Target: a TetR/AcrR family transcriptional regulator C-terminal domain-containing protein from Bacillota.

Target sequence: MKTKELLADSFRTLVLTVPFQKISIKMITDGAHVIRPTFYNYFQDKYEVIEFLFDRDIGSKVEVMIENDMEQEAIKLMFICFEKNKEYYRRLFEITGQNSFGEFFAHYCEKTFFCILSRHPMKKMPCDLITPQSLAHYNALLLIEILKLWLSSPKNVPAEKIFEAYQYIMRTPILDMIQYPEI

Starting minibinder: SEEKLQALFDEFDAVVAALGDYASRRRKTGSKKRKADLSRRISQAKARIIQLQDLRLAENIALQ

Here is the predicted structure of the unmutated complex.
Amino acid sequence: MKTKELLADSFRTLVLTVPFQKISIKMITDGAHVIRPTFYNYFQDKYEVIEFLFDRDIGSKVEVMIENDMEQEAIKLMFICFEKNKEYYRRLFEITGQNSFGEFFAHYCEKTFFCILSRHPMKKMPCDLITPQSLAHYNALLLIEILKLWLSSPKNVPAEKIFEAYQYIMRTPILDMIQYPEI
Amino acid sequence: SEEKLQALFDEFDAVVAALGDYASRRRKTGSKKRKADLSRRISQAKARIIQLQDLRLAENIALQ
């Protein structure tokens, strides 16, 4: 296993037991069995480690799948990967302040939906406010809110079930979800 | 089992990597024969990805 990956895996393990702000570079390098200066050969800070792990585990696969018109499978993969490391991601979403994971992930989702929308011609929209950028923004917000609901819930919902719920919400007008009483 | 879920994900990861490789090679080659072969491999990889996600669904539900 490469040194960069050993450092990143050490960091991931530490997030499970140590508050993010309390994780030192020395703790990371001790877990990877290297000296402290070695960290800076690979990463500028702890936030860059978060981004590396995200890209290795999720981002690179999603990119390949979108390039091959597998958008729904890529979104499902994201839920699956979050489930595989559910406590890690739950703790990442608790980080506050500048460079938070929440801000990184929001930007990632918006950029990803914009990429999806840009790959093929769009139908005519009903007004000029409905653009690839505004649609990407709104779809990213919905995905993020569903992910946050799932990660913070004490219920143990499988990744595939929450993905099915996401798909249902995306394709179903809210008023069609109501069972009107018979009169 | 957790072991079966990990095995399905490991194959999924390998198939996605293969898909990326086939797509890159298809873009780079000028050979019509190689493009056709890579297109078939791309289609097979895409089908396997879908199948692997369906298999994982069944196994993951069983662990509820």

All structures and effects on binding described here were computed, and none was measured.

## Step 1: Positions 9, 42 and 57

The starting binder, the first template, received Phe9 to Met, Ile42 to Leu and Leu57 to Gly. Phe9, on helix 1, lay against the target's Leu77, Ile80, Cys81 and Lys84. On helix 2, Ile42 grazed target Asn68 and Leu57 rested on target Glu160.

The calculation strongly disfavored this variant and could not place it reliably. Losing the aromatic ring or putting flexible glycine in a helix may have been responsible.

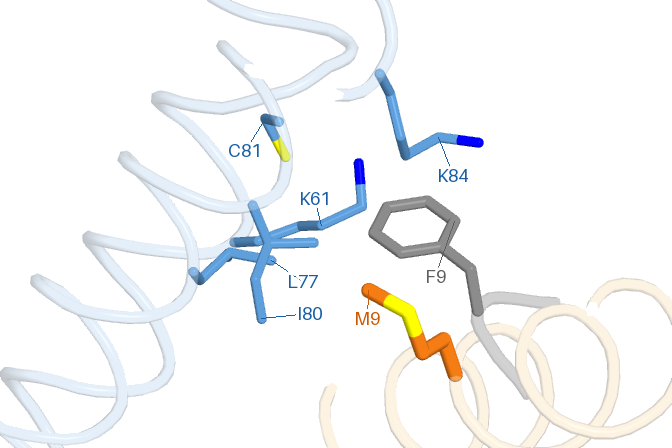
Phe9 to Met overlaid on the template's pose, with the old side chain gray, the new orange, and target residues including Leu77, Ile80 and Lys84 blue. Here and below, any dashes link polar atoms that lie close in one sampled model; the discussion ignores those that don't recur across predictions.

## Step 2: Positions 23, 27 and 60

Ala23 to Thr and Arg27 to Lys altered helix 1 residues that only brushed target Asn68 and Glu67, respectively. Asn60 to Gln replaced a helix 2 residue hydrogen-bonded to target Glu83 and Glu160.

The set was predicted to be neutral and was not kept. Thr23 hydrogen-bonded to Asn68 and Lys27 formed a salt bridge with Glu67, but Gln60 scarcely reached Glu83. Gains and losses may have cancelled.

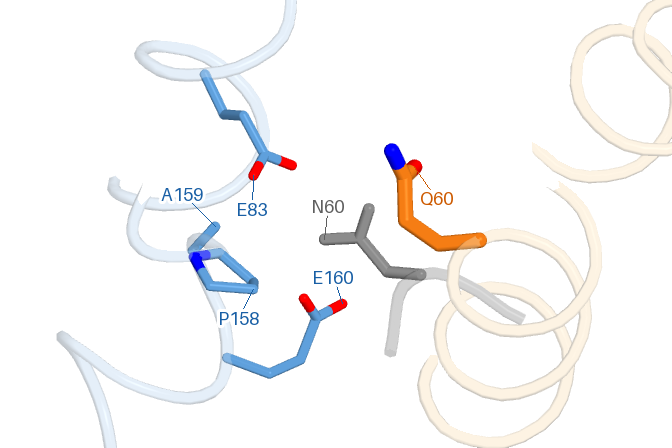
Asn60 to Gln near target Glu83 and Glu160.

## Step 3: Position 60

Asn60 to Gln was tried alone, again replacing the partner of target Glu83 and Glu160.

The calculation showed no clear preference, so the template stayed. The longer amide lost both hydrogen bonds, suggesting that they contributed little net stability.

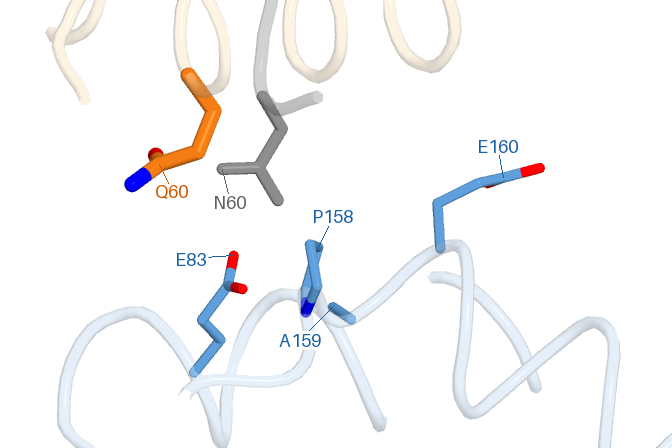
Asn60 to Gln beside target Glu83, Pro158 and Glu160.

## Step 4: Positions 23, 50 and 56

Ala23 to Pro, Ile50 to Leu and Arg56 to Asp came together. Ala23 skimmed target Asn68. On helix 2, Ile50 contacted target Met70 and Glu73, while Arg56 lay on target Ile80 and paired with Glu83 and Glu160.

The variant was a far poorer predicted binder, with no dependable placement. Proline could have disrupted helix 1, and the two glutamates could have repelled aspartate.

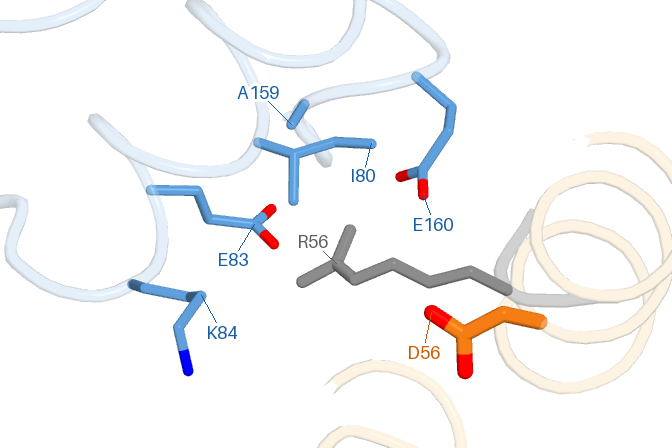
Arg56 to Asp overlaid on the template's pose, near target Ile80, Glu83 and Glu160.

## Step 5: Positions 9, 56 and 64

Phe9 to Met and Arg56 to Lys replaced two neighbors of target Ile80, while Gln64 to Arg altered the binder's terminal residue, which touched target Pro158.

Predicted to be neutral overall, the set was dropped. Met9 kept only target Lys84, and Lys56 kept Ile80 without either salt bridge. Arg64 gained bonds to target Glu83 and Asn156, perhaps offsetting those losses.

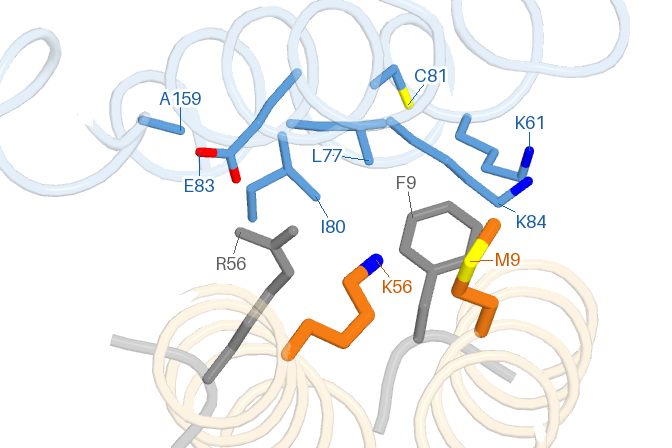
Arg56 to Lys and Phe9 to Met around target Ile80, Glu83 and Lys84.

## Step 6: Position 64

Gln64 to Arg was made alone, at the terminal contact with target Pro158.

This change was predicted to stabilize the complex and entered the template. Arg64 retained Pro158, formed a salt bridge with target Glu83, and hydrogen-bonded to the backbone and side chain of target Asn156. Arginine's reach, charge and multiple donors probably suited this polar site. Elsewhere, binder Gln53 gained contacts while Gln6 and Phe9 lost some.

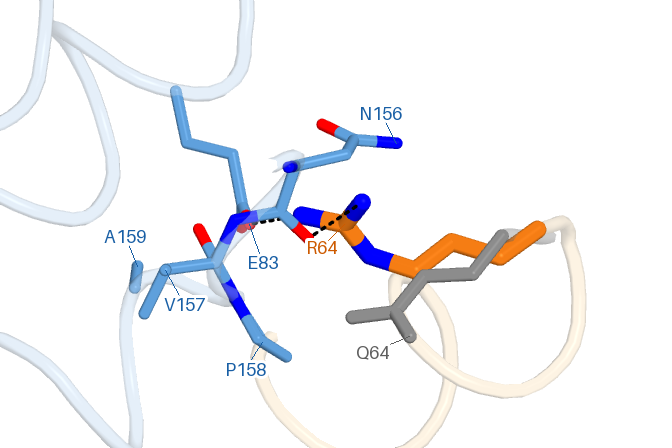
Gln64 to Arg near target Glu83, Asn156 and Pro158, with the old binder overlaid on the new pose.

## Step 7: Positions 27 and 53

Arg27 to Lys accompanied Gln53 to Leu. Arg27 had no lasting target contact. Gln53, on helix 2, hydrogen-bonded to the target's Glu73 and sat against its Lys76, Leu77 and Ile80.

The pair was predicted to be deleterious and was discarded. Leu53 touched the same residues without hydrogen bonds, binder Ile61 left target Glu160, and Arg64 lost its bond to the target backbone. These losses may have mattered in this template, but neither change was isolated.

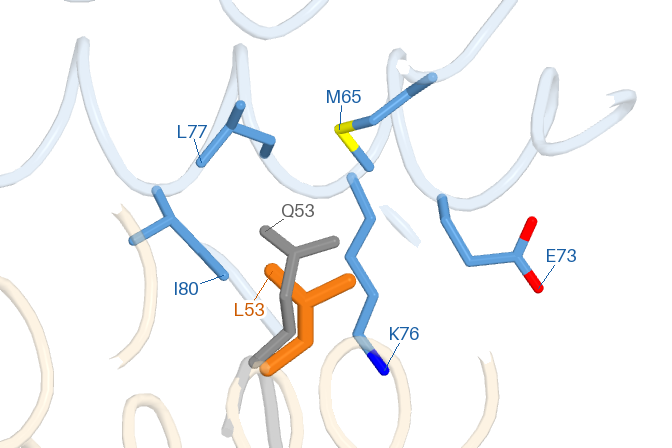
Gln53 to Leu among target Glu73, Lys76, Leu77 and Ile80.

## Step 8: Positions 19 and 57

Leu19 to His and Leu57 to Glu affected both helices. Leu19 contacted target Val64 and Asn68, while Leu57 covered target Lys76, Ile80, Ala159 and Glu160.

The changes were predicted to destabilize the complex severely, and no trustworthy pose emerged. Polar replacements probably weakened nonpolar packing, and Glu57 may have been repelled by Glu160.

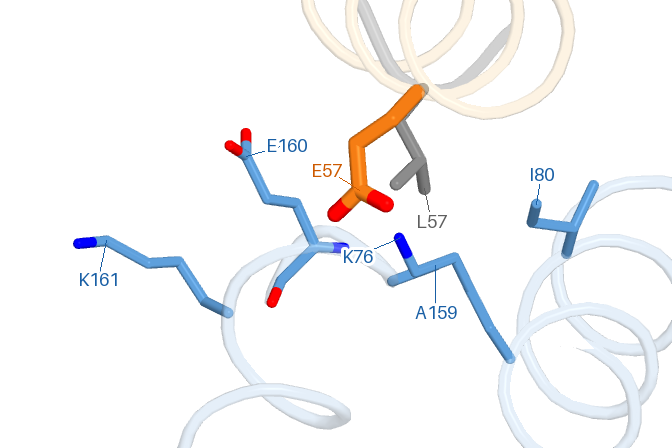
Leu57 to Glu overlaid on the template's pose, near target Lys76, Ile80 and Glu160.

## Step 9: Positions 6 and 13

Helix 1 received Gln6 to Glu and Asp13 to Trp. Gln6 just reached target Lys84, and Asp13 formed a salt bridge with target Lys61.

This pair was heavily disfavored by the calculation. Glu6 paired with Lys84, while Trp13 lay against target Asp57 and Lys61 without a charge pair. Binder Gln53 also lost contact with target Leu77 and Ile80, so the bulky ring may have shifted the interface, though either change could be responsible.

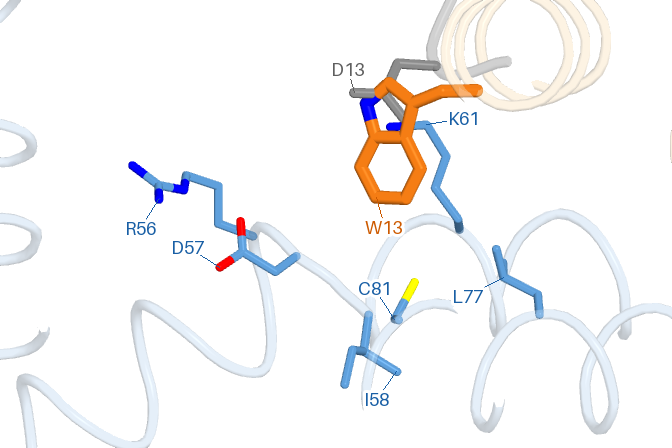
Asp13 to Trp near target Asp57 and Lys61.

## Step 10: Positions 12, 56 and 60

The changes were Phe12 to Lys, Arg56 to Tyr and Asn60 to Gln. Phe12, on helix 1, touched target Lys61, Met65 and Leu77. Arg56 by now only grazed target Leu77 and Ile80, and Asn60 hydrogen-bonded to target Glu83.

The result was a better predicted binder and became the template. Lys12 kept Leu77, Tyr56 settled on Ile80, and Gln60 both bonded to and leaned on Glu83, although binder Asp13 lost its salt bridge. Better coverage of Ile80 may have helped, but no single change could be credited.

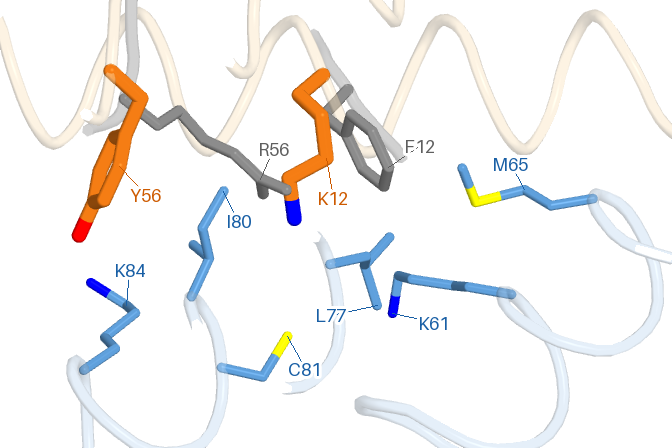
Phe12 to Lys and Arg56 to Tyr near target Met65, Leu77 and Ile80.

## Step 11: Position 60

Gln60 to Met removed the amide bonded to target Glu83.

The change was predicted to be neutral and was not adopted. Methionine still lay against Glu83, suggesting that the hydrogen bond was dispensable.

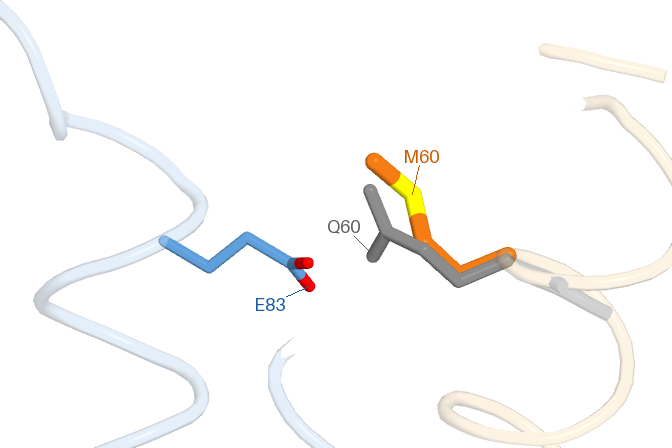
Gln60 to Met beside target Glu83.

## Step 12: Position 54

Asp54 to Gln removed a helix 2 charge paired with target Lys76.

The calculation neither favored nor disfavored it, and Asp54 stayed. Gln54 hardly met Lys76, but binder Asp13 regained its salt bridge with target Lys61, possibly compensating.

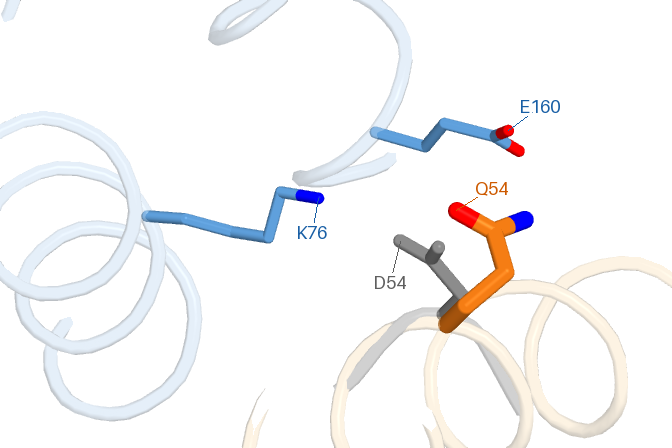
Asp54 to Gln near target Lys76 and Glu160.

## Step 13: Positions 53 and 56

Gln53 to Leu returned, now with Tyr56 to Met. Gln53 hydrogen-bonded to target Glu73, and both old residues touched target Ile80.

The pair was predicted to be beneficial and was carried forward. Leu53 fitted against target Glu73, Lys76, Leu77 and Ile80, and Met56 kept Ile80. Binder Gln60 gained a bond to the Ile80 backbone, and Asp13 recovered its salt bridge. Given step 7, leucine's value may depend on its neighbors, or methionine may have supplied the gain.

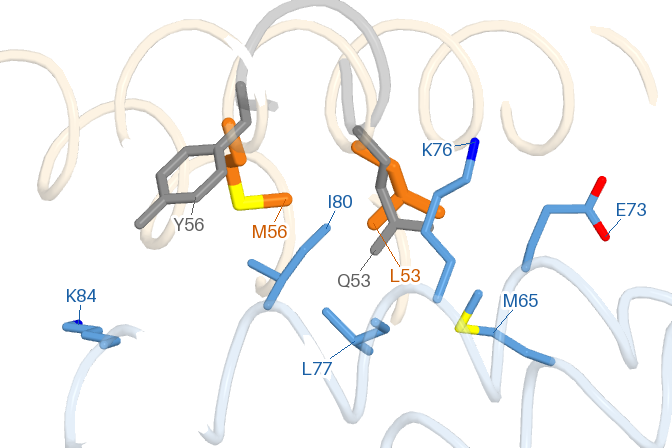
Gln53 to Leu and Tyr56 to Met near target Glu73, Leu77 and Ile80.

## Step 14: Position 54

Asp54 to Ser shortened and neutralized the partner of target Lys76.

The predicted effect was neutral, leaving the template unchanged. Ser54 made no persistent target contact, so the salt bridge probably added little.

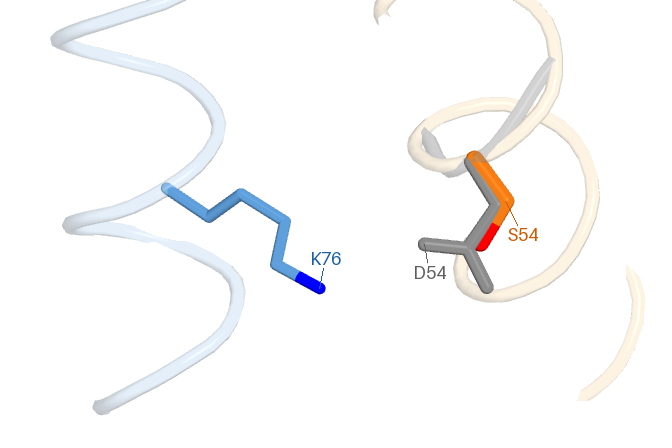
Asp54 to Ser beside target Lys76.

## Step 15: Positions 9, 53 and 60

Phe9 to Met, Leu53 to His and Gln60 to Arg each replaced a residue touching target Ile80.

The combination was predicted to be highly deleterious. His53 hydrogen-bonded to target Glu73 and Arg60 paired with target Glu83, but Met9 only brushed Ile80, and binder positions 56 and 60 lost it. The new polar bonds apparently could not replace that packing.

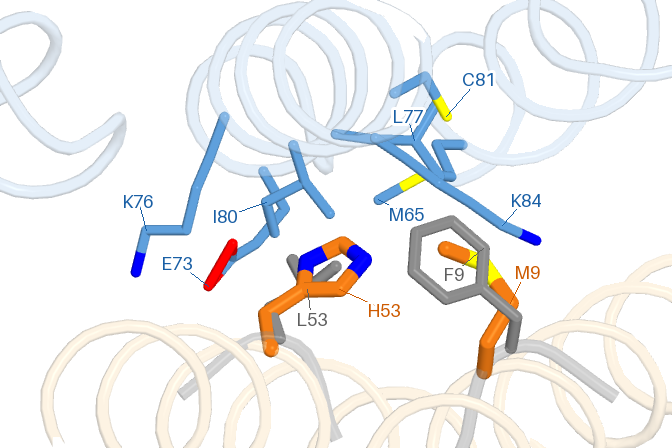
Leu53 to His and Phe9 to Met near target Glu73, Ile80 and Lys84.

## What the predictions favor

The best design came from step 13 and was a far better predicted binder than the start, with a confidently modelled interface. Its net changes were Phe12 to Lys, Gln53 to Leu, Arg56 to Met, Asn60 to Gln and Gln64 to Arg.

Final sequence: SEEKLQALFDEKDAVVAALGDYASRRRKTGSKKRKADLSRRISQAKARIIQLLDLMLAEQIALR

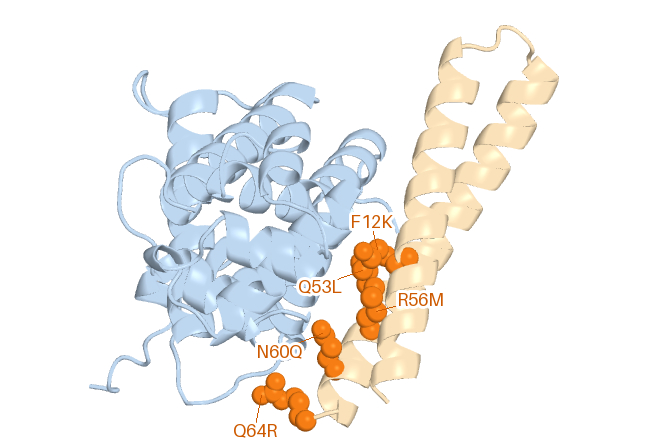
The final complex, with the target pale blue, the binder pale orange and the changed side chains as orange spheres.

The predictions favored nonpolar coverage around target Ile80, supplied by binder Phe9, Leu53, Met56 and Leu57, with Gln60 alongside. They also favored arginine at binder position 64, reaching target Glu83 and Asn156, the only gain traced to a single change. Binder Val16 and Leu19 on target Val64, and Ile49 and Ile50 on target Met70, extended the nonpolar interface, though none was tested alone. Binder position 54 tolerated uncharged polar residues, and position 60 accepted either amide or methionine.

The changes to avoid appeared only in strongly disfavored combinations, so each remains a suspect: glycine or proline within the binder's helices, acids at 56 or 57 near target Glu160, histidine replacing Leu19 or Leu53, and tryptophan at 13. Extra salt bridges did not rescue variants that lost packing around target Ile80.